Researcher: The target is a RelE/ParE family toxin from a type II toxin-antitoxin system of Agarilytica rhodophyticola. The site lies on its helices and mixes aromatic, aliphatic and acidic side chains. The binder is a nanobody.

Target sequence: MYKLRPLALQDTDNIYLYSVSEFGAVVGEKYYNDIFDAFELLSTRPELGKNHQAAANLKSFPCRSHVIFYRIVAGGIVVSRVLHKSMDVERHI

Starting binder: QVQLVESGGGLVQPGRSLRLSCAASGYEVDLGKAAWYRQAPGKQRELVASIFISGLTVYADSVKGRFTISRDNGKNTVYLQMNSLKPEDTAVYYCNVKPGKYWGQGTQVTVSS

Here is the predicted structure of the unmutated complex.
């Protein structure tokens, strides 16, 4: 299973709104779906992400133009952030 | 595993209202946004309305101002209030939760005189 921290939830809402605004509903829906499919994948295969130097126990996994930052917990993962590849991770973690 | 059951469809005259319900059962911690889609015969399935966990709502232009998506506090049921129904709203309506993954069987809405 997976859970989203409040900022990660806000990140996914903002990604959807931006994608729909820039590329239309079809593209925005697919982009949003792909991110949540990645959450599902990581909830069952949490080892797929790489360790990230910004914090202990932080893992990262690329999805489209974003990176999913998460921690492994008993029974799944907790998603900390979903940040665009161009963002300064240390300022946003 | 999540199961979805749509209800509330039927045959109505133009200008009338219907309220669709989508009841979710099973265990998922964060379902993401919930949405209503519709598919008329011979057409592709199209998005009608979405509601996000945050409460943000998005509507297709063709239904904006007439349809309202909502969710109860328990997050197990999603509603679509359909006002001022038109013949072009005739379709099978599907609810969808956990973007693109869990779909109901659909409920038929027919708007005709």
């Amino acid at each position: 299973m997976y859970k989203l921290r409040p900022l990660a939830l806000q990140d996914t809402d903002n990604i959807y709104l931006y994608s729909v605004s820039e590329f239309g509903a079809v593209v925005g829906e697919k982009y949003y779906n792909d991110i949540f499919d990645a959450f599902e994948l990581l909830s069952t295969r949490p080892e797929l992400g790489k360790n990230h130097q910004a914090a202990a126990n932080l893992k990262s996994f690329p999805c489209r133009s974003h990176v999913i930052f998460y921690r492994i917990v008993a029974g799944g993962i907790v998603v900390s952030r979903v940040l665009h590849k161009s963002m300064d991770v240390e300022r946003h973690i | 595993q999540v199961q979805l059951v749509e209800s509330g469809g039927g045959l109505v005259q133009p200008g009338r209202s219907l309220r669709l319900s989508c009841a979710a059962s099973g265990y998922e911690v964060d379902l993401g946004k919930a949405a209503w889609y519709r598919q008329a015969p011979g057409k592709q399935r199209e998005l009608v309305a979405s509601i996000f966990i945050s409460g943000l709502t998005v509507y297709a232009d063709s239904v904006k101002g007439r349809f309202t998506i909502s969710r109860d506090n328990g997050k197990n049921t999603v509603y679509l209030q359909m006002n001022s129904l038109k013949p072009e709203d005739t379709a099978v309506y599907y609810c969808n939760v956990k973007p693109g993954k869990y779909w109901g069987q659909g409920t038929q809405v027919t708007v005709s005189s």

How do they meet?

Modeller: All structures and binding outcomes here are computed, not measured. Numbering runs sequentially along each chain, without an antibody scheme. All three binder CDR loops touch the target, and its framework residue Y37 hydrogen-bonds to target E29. Each variant is built on and compared with the incumbent, the best design so far.

Researcher: Binder D30 hydrogen-bonds to the backbone of target L4, and binder S54 to target D13. What does D30S/S54T do?

Modeller: It ranks worse. No reliable pose emerges, and the effects of these CDR1 and CDR2 substitutions cannot be separated.

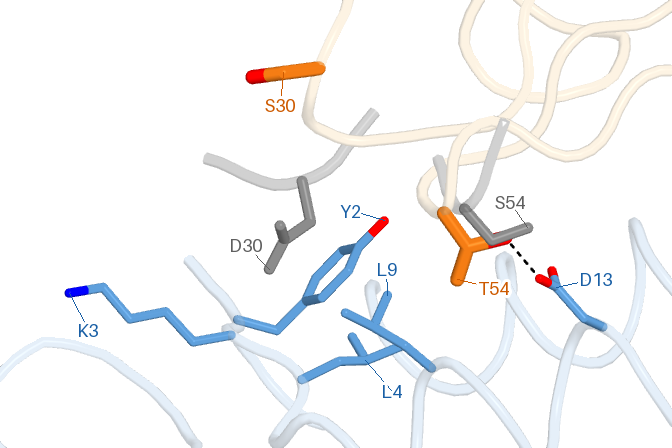
D30S/S54T near target L4 and D13, with old side chains gray, new ones orange and target residues blue. Dashes in these pictures mark polar contacts in a single prediction; the text goes by what most predictions agree on, which may be fewer bonds.

Researcher: And D30F/K98L? Besides changing D30, it replaces a CDR3 lysine that lies against target Y2 and salt-bridges target E40.

Modeller: It ranks about the same, so the incumbent stays. The pose is uncertain, leaving this tolerance unexplained.

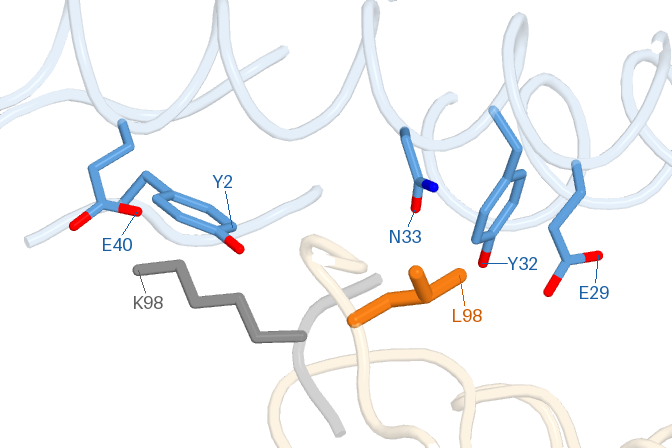
K98L with target Y2, Y32 and E40.

Researcher: What if S54E replaces the serine bonded to target D13?

Modeller: That is predicted to diminish binding. There is no dependable pose, but a longer, negative side chain could crowd and repel the aspartate.

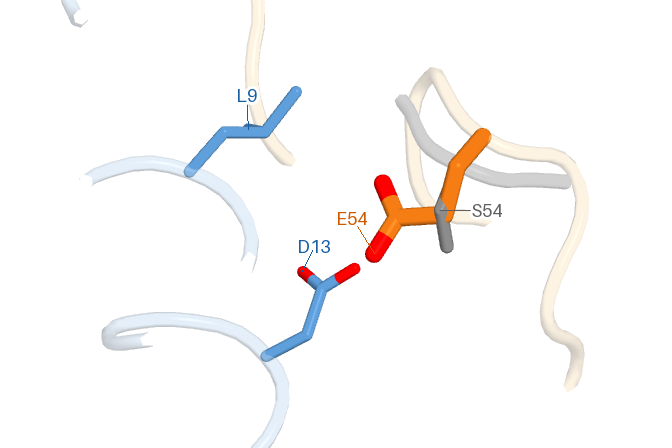
S54E laid onto the earlier pose, beside target L9 and D13.

Researcher: Binder S50 in CDR2 has no consistent target contact. How does S50K fare?

Modeller: It is less likely to bind, by the model. Its placement is unresolved; perhaps lysine needs more room than this position offers.

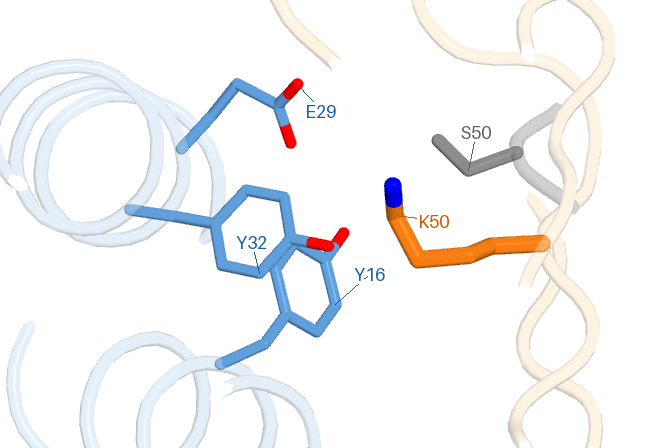
S50K with target Y16, E29 and Y32.

Researcher: G32F/K101H changes a CDR1 glycine that grazes target Y32 and F36, and a CDR3 lysine paired with target E40. What happens?

Modeller: The variant ranks worse and has no clear pose. Either added bulk or loss of the salt bridge could be responsible.

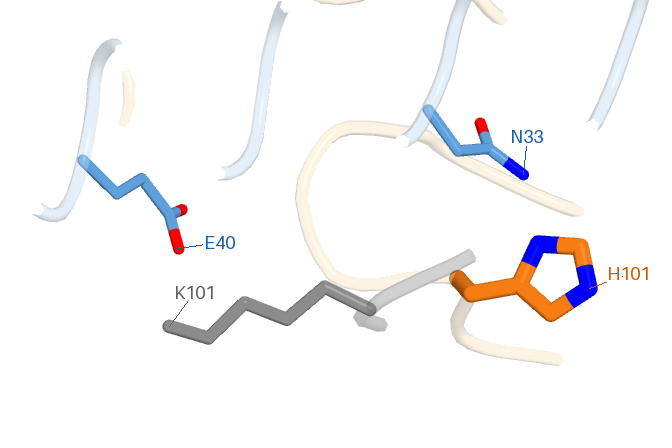
K101H with target N33 and E40.

Researcher: Binder P99 in CDR3 rests against target Y32. What about P99K?

Modeller: It is predicted to boost binding and becomes the incumbent. The lysine lies against target N33 and F36 and forms salt bridges with target D37 and E40. The pose shifts: binder L56 replaces F52 against target D13, and binder K33 loses its contact with target Y16 and its backbone bond to target Y32. The gain may reflect charge pairing, release of proline's backbone constraint, or both.

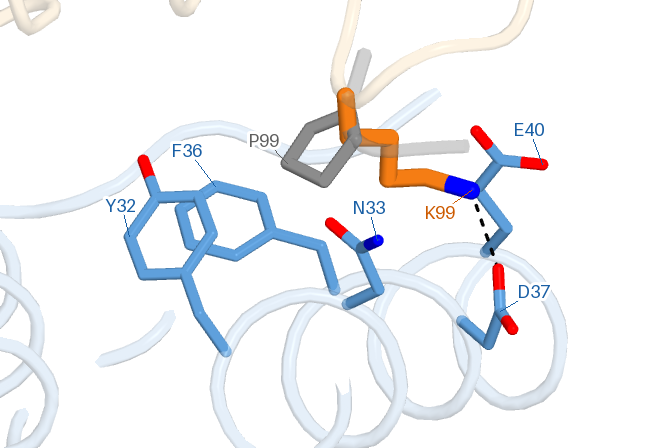
P99K with target N33, F36, D37 and E40.

Researcher: Binder S54 now touches target L9 while bonding to target D13. What does S54T do alone?

Modeller: It is expected to reduce affinity sharply. No trustworthy pose results, but threonine keeps the hydroxyl, so its extra methyl group may simply not fit.

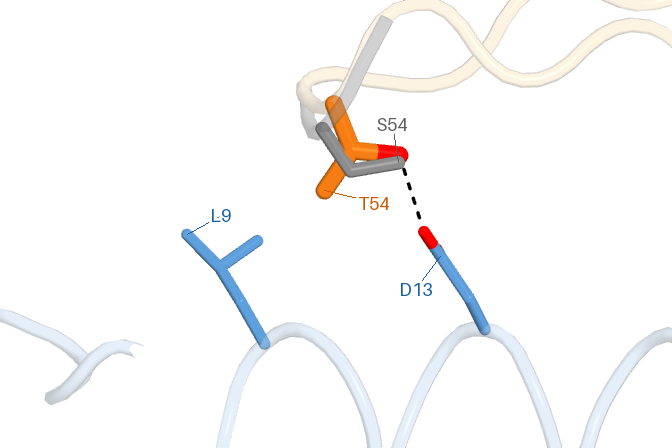
S54T with target L9 and D13.

Researcher: Its neighbour I53 sits against target L9 and F36. How does I53T compare?

Modeller: It ranks worse. The new contacts are uncertain, though a polar hydroxyl plausibly suits that hydrophobic patch poorly.

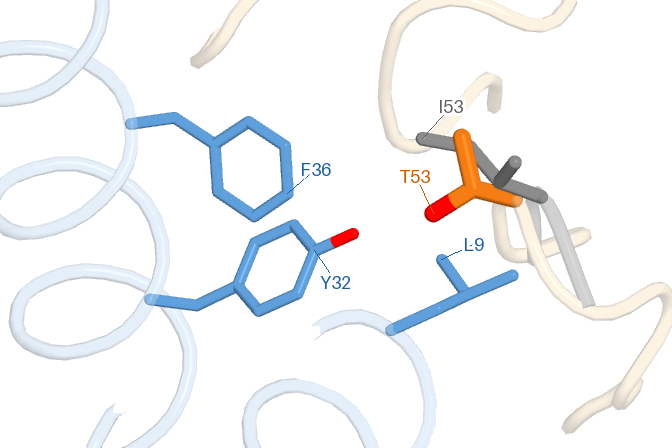
I53T with target L9, Y32 and F36.

Researcher: In CDR1, K33 salt-bridges target E29 and leans on target Y32. What follows from K33D?

Modeller: The variant is far less likely to bind, by the model. Its pose is unsettled, but reversing the charge probably turns attraction to target E29 into repulsion.

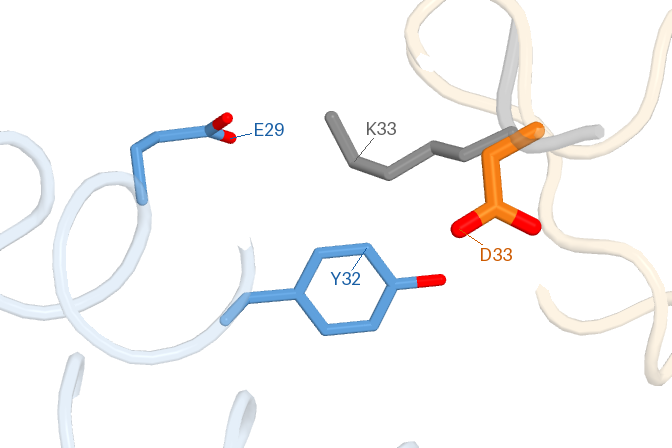
K33D laid onto the earlier pose, beside target E29 and Y32.

Researcher: And F52L, where the CDR2 phenylalanine contacts target Y16 and Y32?

Modeller: It ranks far better and is carried forward with P99K. Leucine keeps both tyrosine contacts and reaches target D13. Binder L47 now meets target A25, binder S50 hydrogen-bonds to target Y16, and the backbone of binder I53 bonds to target Y32. The smaller side chain may let the surfaces settle closer together.

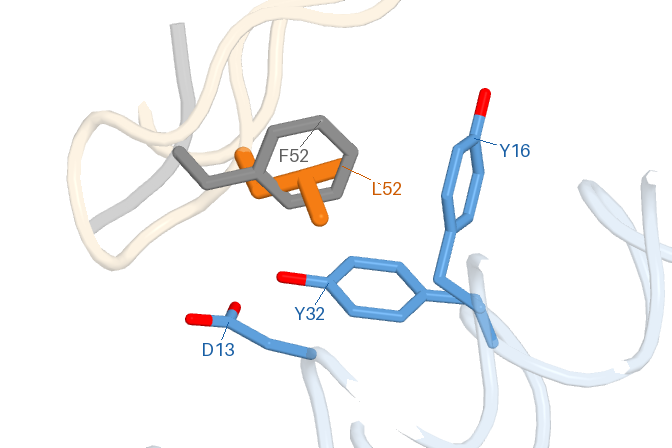
F52L with target D13, Y16 and Y32.

Researcher: Binder K33 now touches target Y16, E29 and Y32, while binder I53 touches target Y32 and F36. What does K33T/I53L give?

Modeller: It is predicted to diminish binding greatly. Threonine retains only target Y32, while leucine contacts target L9 and F36 without the backbone bond to Y32. Binder K99 also loses its salt bridge to target E40. These lost polar links probably matter, but neither substitution can be blamed alone.

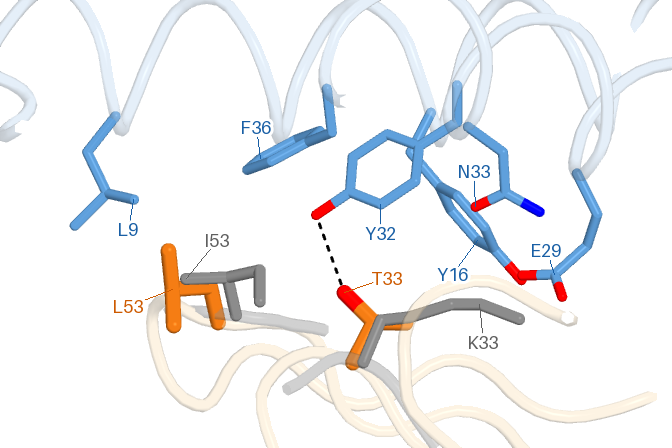
K33T/I53L with target L9, E29, Y32 and F36.

Researcher: Neither binder L31 nor K98 holds a steady target contact in this incumbent. What about L31I/K98R?

Modeller: Expected affinity is essentially unchanged, and the pair is not kept. Neither new side chain engages the target consistently, which may explain the indifference.

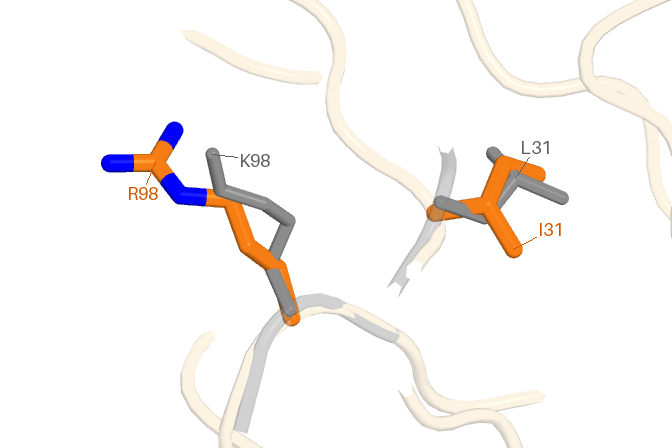
L31I/K98R, with no target residue close enough to draw.

Researcher: G32S/K33I changes a glycine now without a steady partner and the lysine paired with target E29. How does it rank?

Modeller: Worse. Serine brushes target N33, and isoleucine touches target Y16, E29 and Y32 but cannot form a salt bridge, a possible cause. Binder K99 also loses its backbone bond to target N33 and its pairing with target E40.

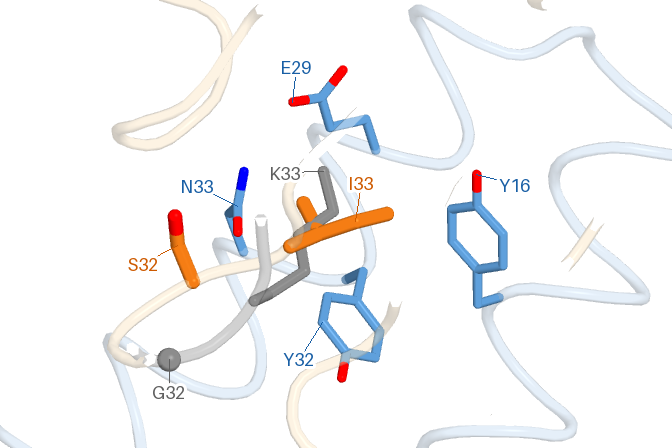
G32S/K33I with target Y16, E29, Y32 and N33.

Researcher: And K33I alone, replacing that same salt-bridging lysine?

Modeller: It too is expected to reduce affinity. Isoleucine touches the same three residues and binder Y37 gains contact with target E29, but the salt bridges to target E29 and, from binder K99, to target E40 disappear. Together with the aspartate and threonine results, this suggests that packing cannot replace lysine's charge.

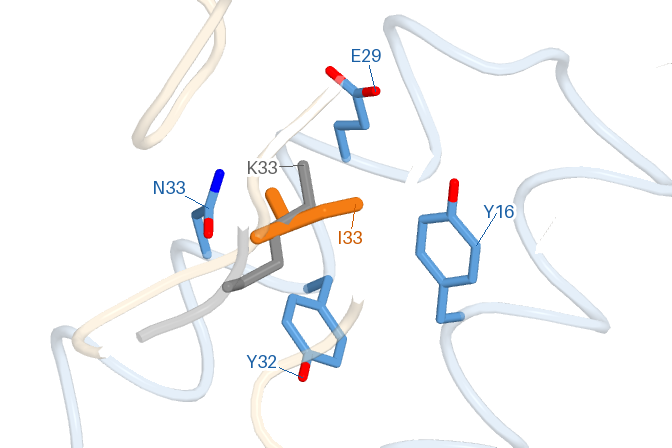
K33I with target Y16, E29 and Y32.

Researcher: Binder I53 contacts target Y32 and F36, and binder K99 contacts target N33, D37 and E40. What does I53A/K99A do?

Modeller: It ranks better and becomes the incumbent. Binder A53 keeps the backbone bond to target Y32, binder A99 keeps the one to target N33, and both touch target F36. Binder K33 gains a hydrogen bond to target N33. The salt bridges from position 99 thus appear dispensable here. Small side chains may fit more closely, though the credit belongs to the pair.

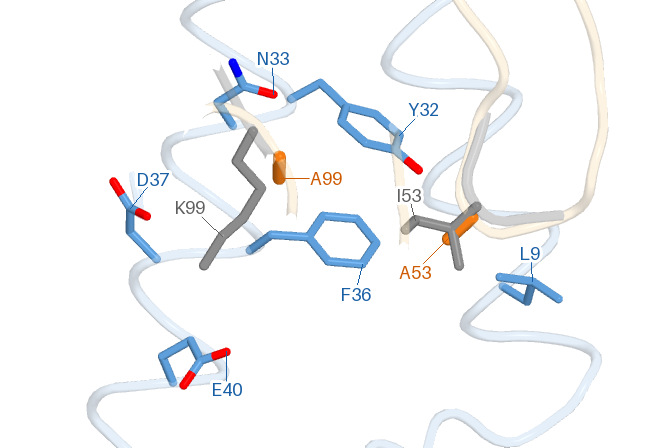
I53A/K99A with target Y32, N33, F36, D37 and E40.

Researcher: In CDR3, G100 only skims target N33. What about G100K?

Modeller: By the model, it is much less likely to bind. Lysine presses against target N33, which loses its hydrogen bonds to binder K33 and A99, although K33 regains target Y16. Glycine's size or flexibility may be what allows those bonds.

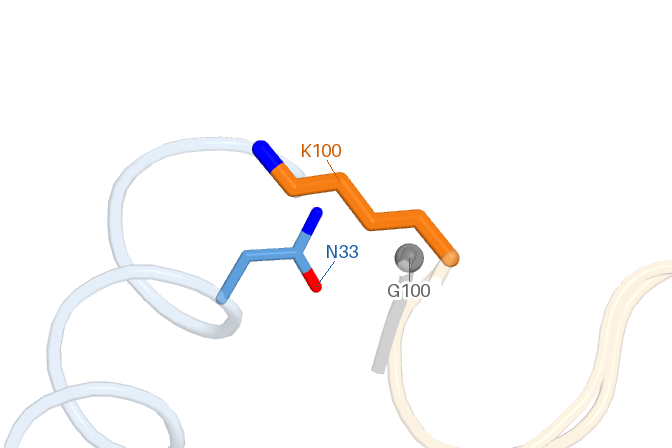
G100K with target N33.

Researcher: Binder K98 now makes only glancing contact with target E40. What does K98R do alone?

Modeller: It ranks far worse. Arginine hydrogen-bonds to target N33, touches target F36 and salt-bridges target D37 and E40, but the pose shifts. Despite some new CDR1 contacts, binder L47 leaves target A25 and E29, and binder K33 loses its bond to target N33. Those losses may outweigh the gains. In the neutral L31I/K98R variant, arginine has no steady contact, so its effect seems to depend on its surroundings.

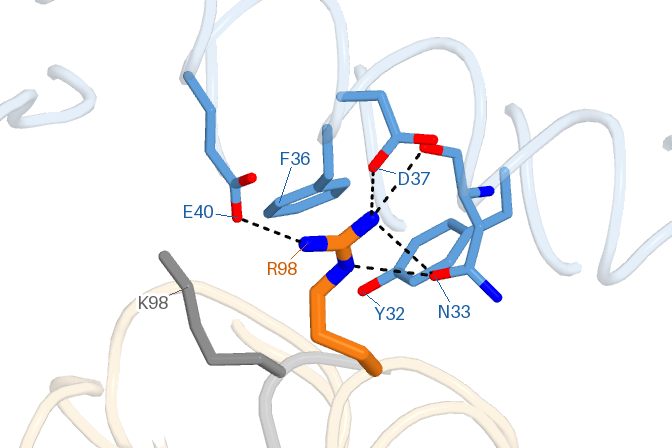
K98R with target N33, F36, D37 and E40, the old binder laid onto the new pose.

Researcher: Which design is best overall?

Modeller: The one carrying F52L/I53A/P99A, which ranks far better than the start and has a confidently predicted interface.

Its sequence: QVQLVESGGGLVQPGRSLRLSCAASGYEVDLGKAAWYRQAPGKQRELVASILASGLTVYADSVKGRFTISRDNGKNTVYLQMNSLKPEDTAVYYCNVKAGKYWGQGTQVTVSS

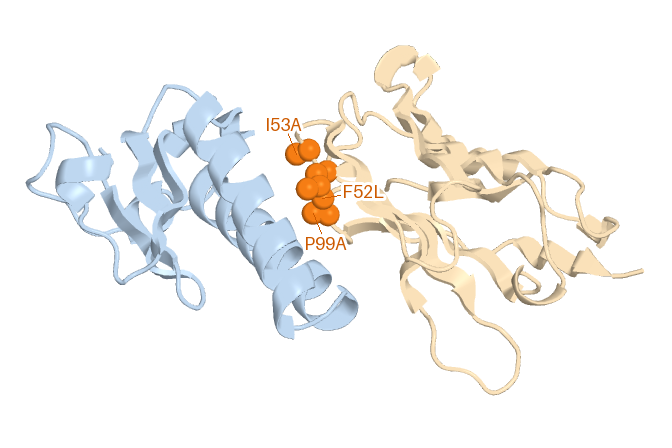
The final complex, with the target pale blue, the binder pale orange and side chains that differ from the start as orange spheres.

Researcher: What does this target want from a binder?

Modeller: The predictions favor lysine at binder position 33, pairing with target E29, which also takes hydrogen bonds from binder Y37 and S50. In CDR2 they favor leucine at 52 against target Y16 and Y32, and serine at 54 for target D13. Alanines at 53 and 99, as a pair, suit target F36 while their backbones bond to target Y32 and N33. Binder L47, L56 and V58 add packing against target A25, L17 and Y16, respectively.

They argue against removing the positive charge at binder position 33, enlarging S54, placing polar threonine at 53, or putting lysine at 50 or 100. Overall, they favor compact side chains and preserved hydrogen bonds over extra salt bridges to target D37 and E40.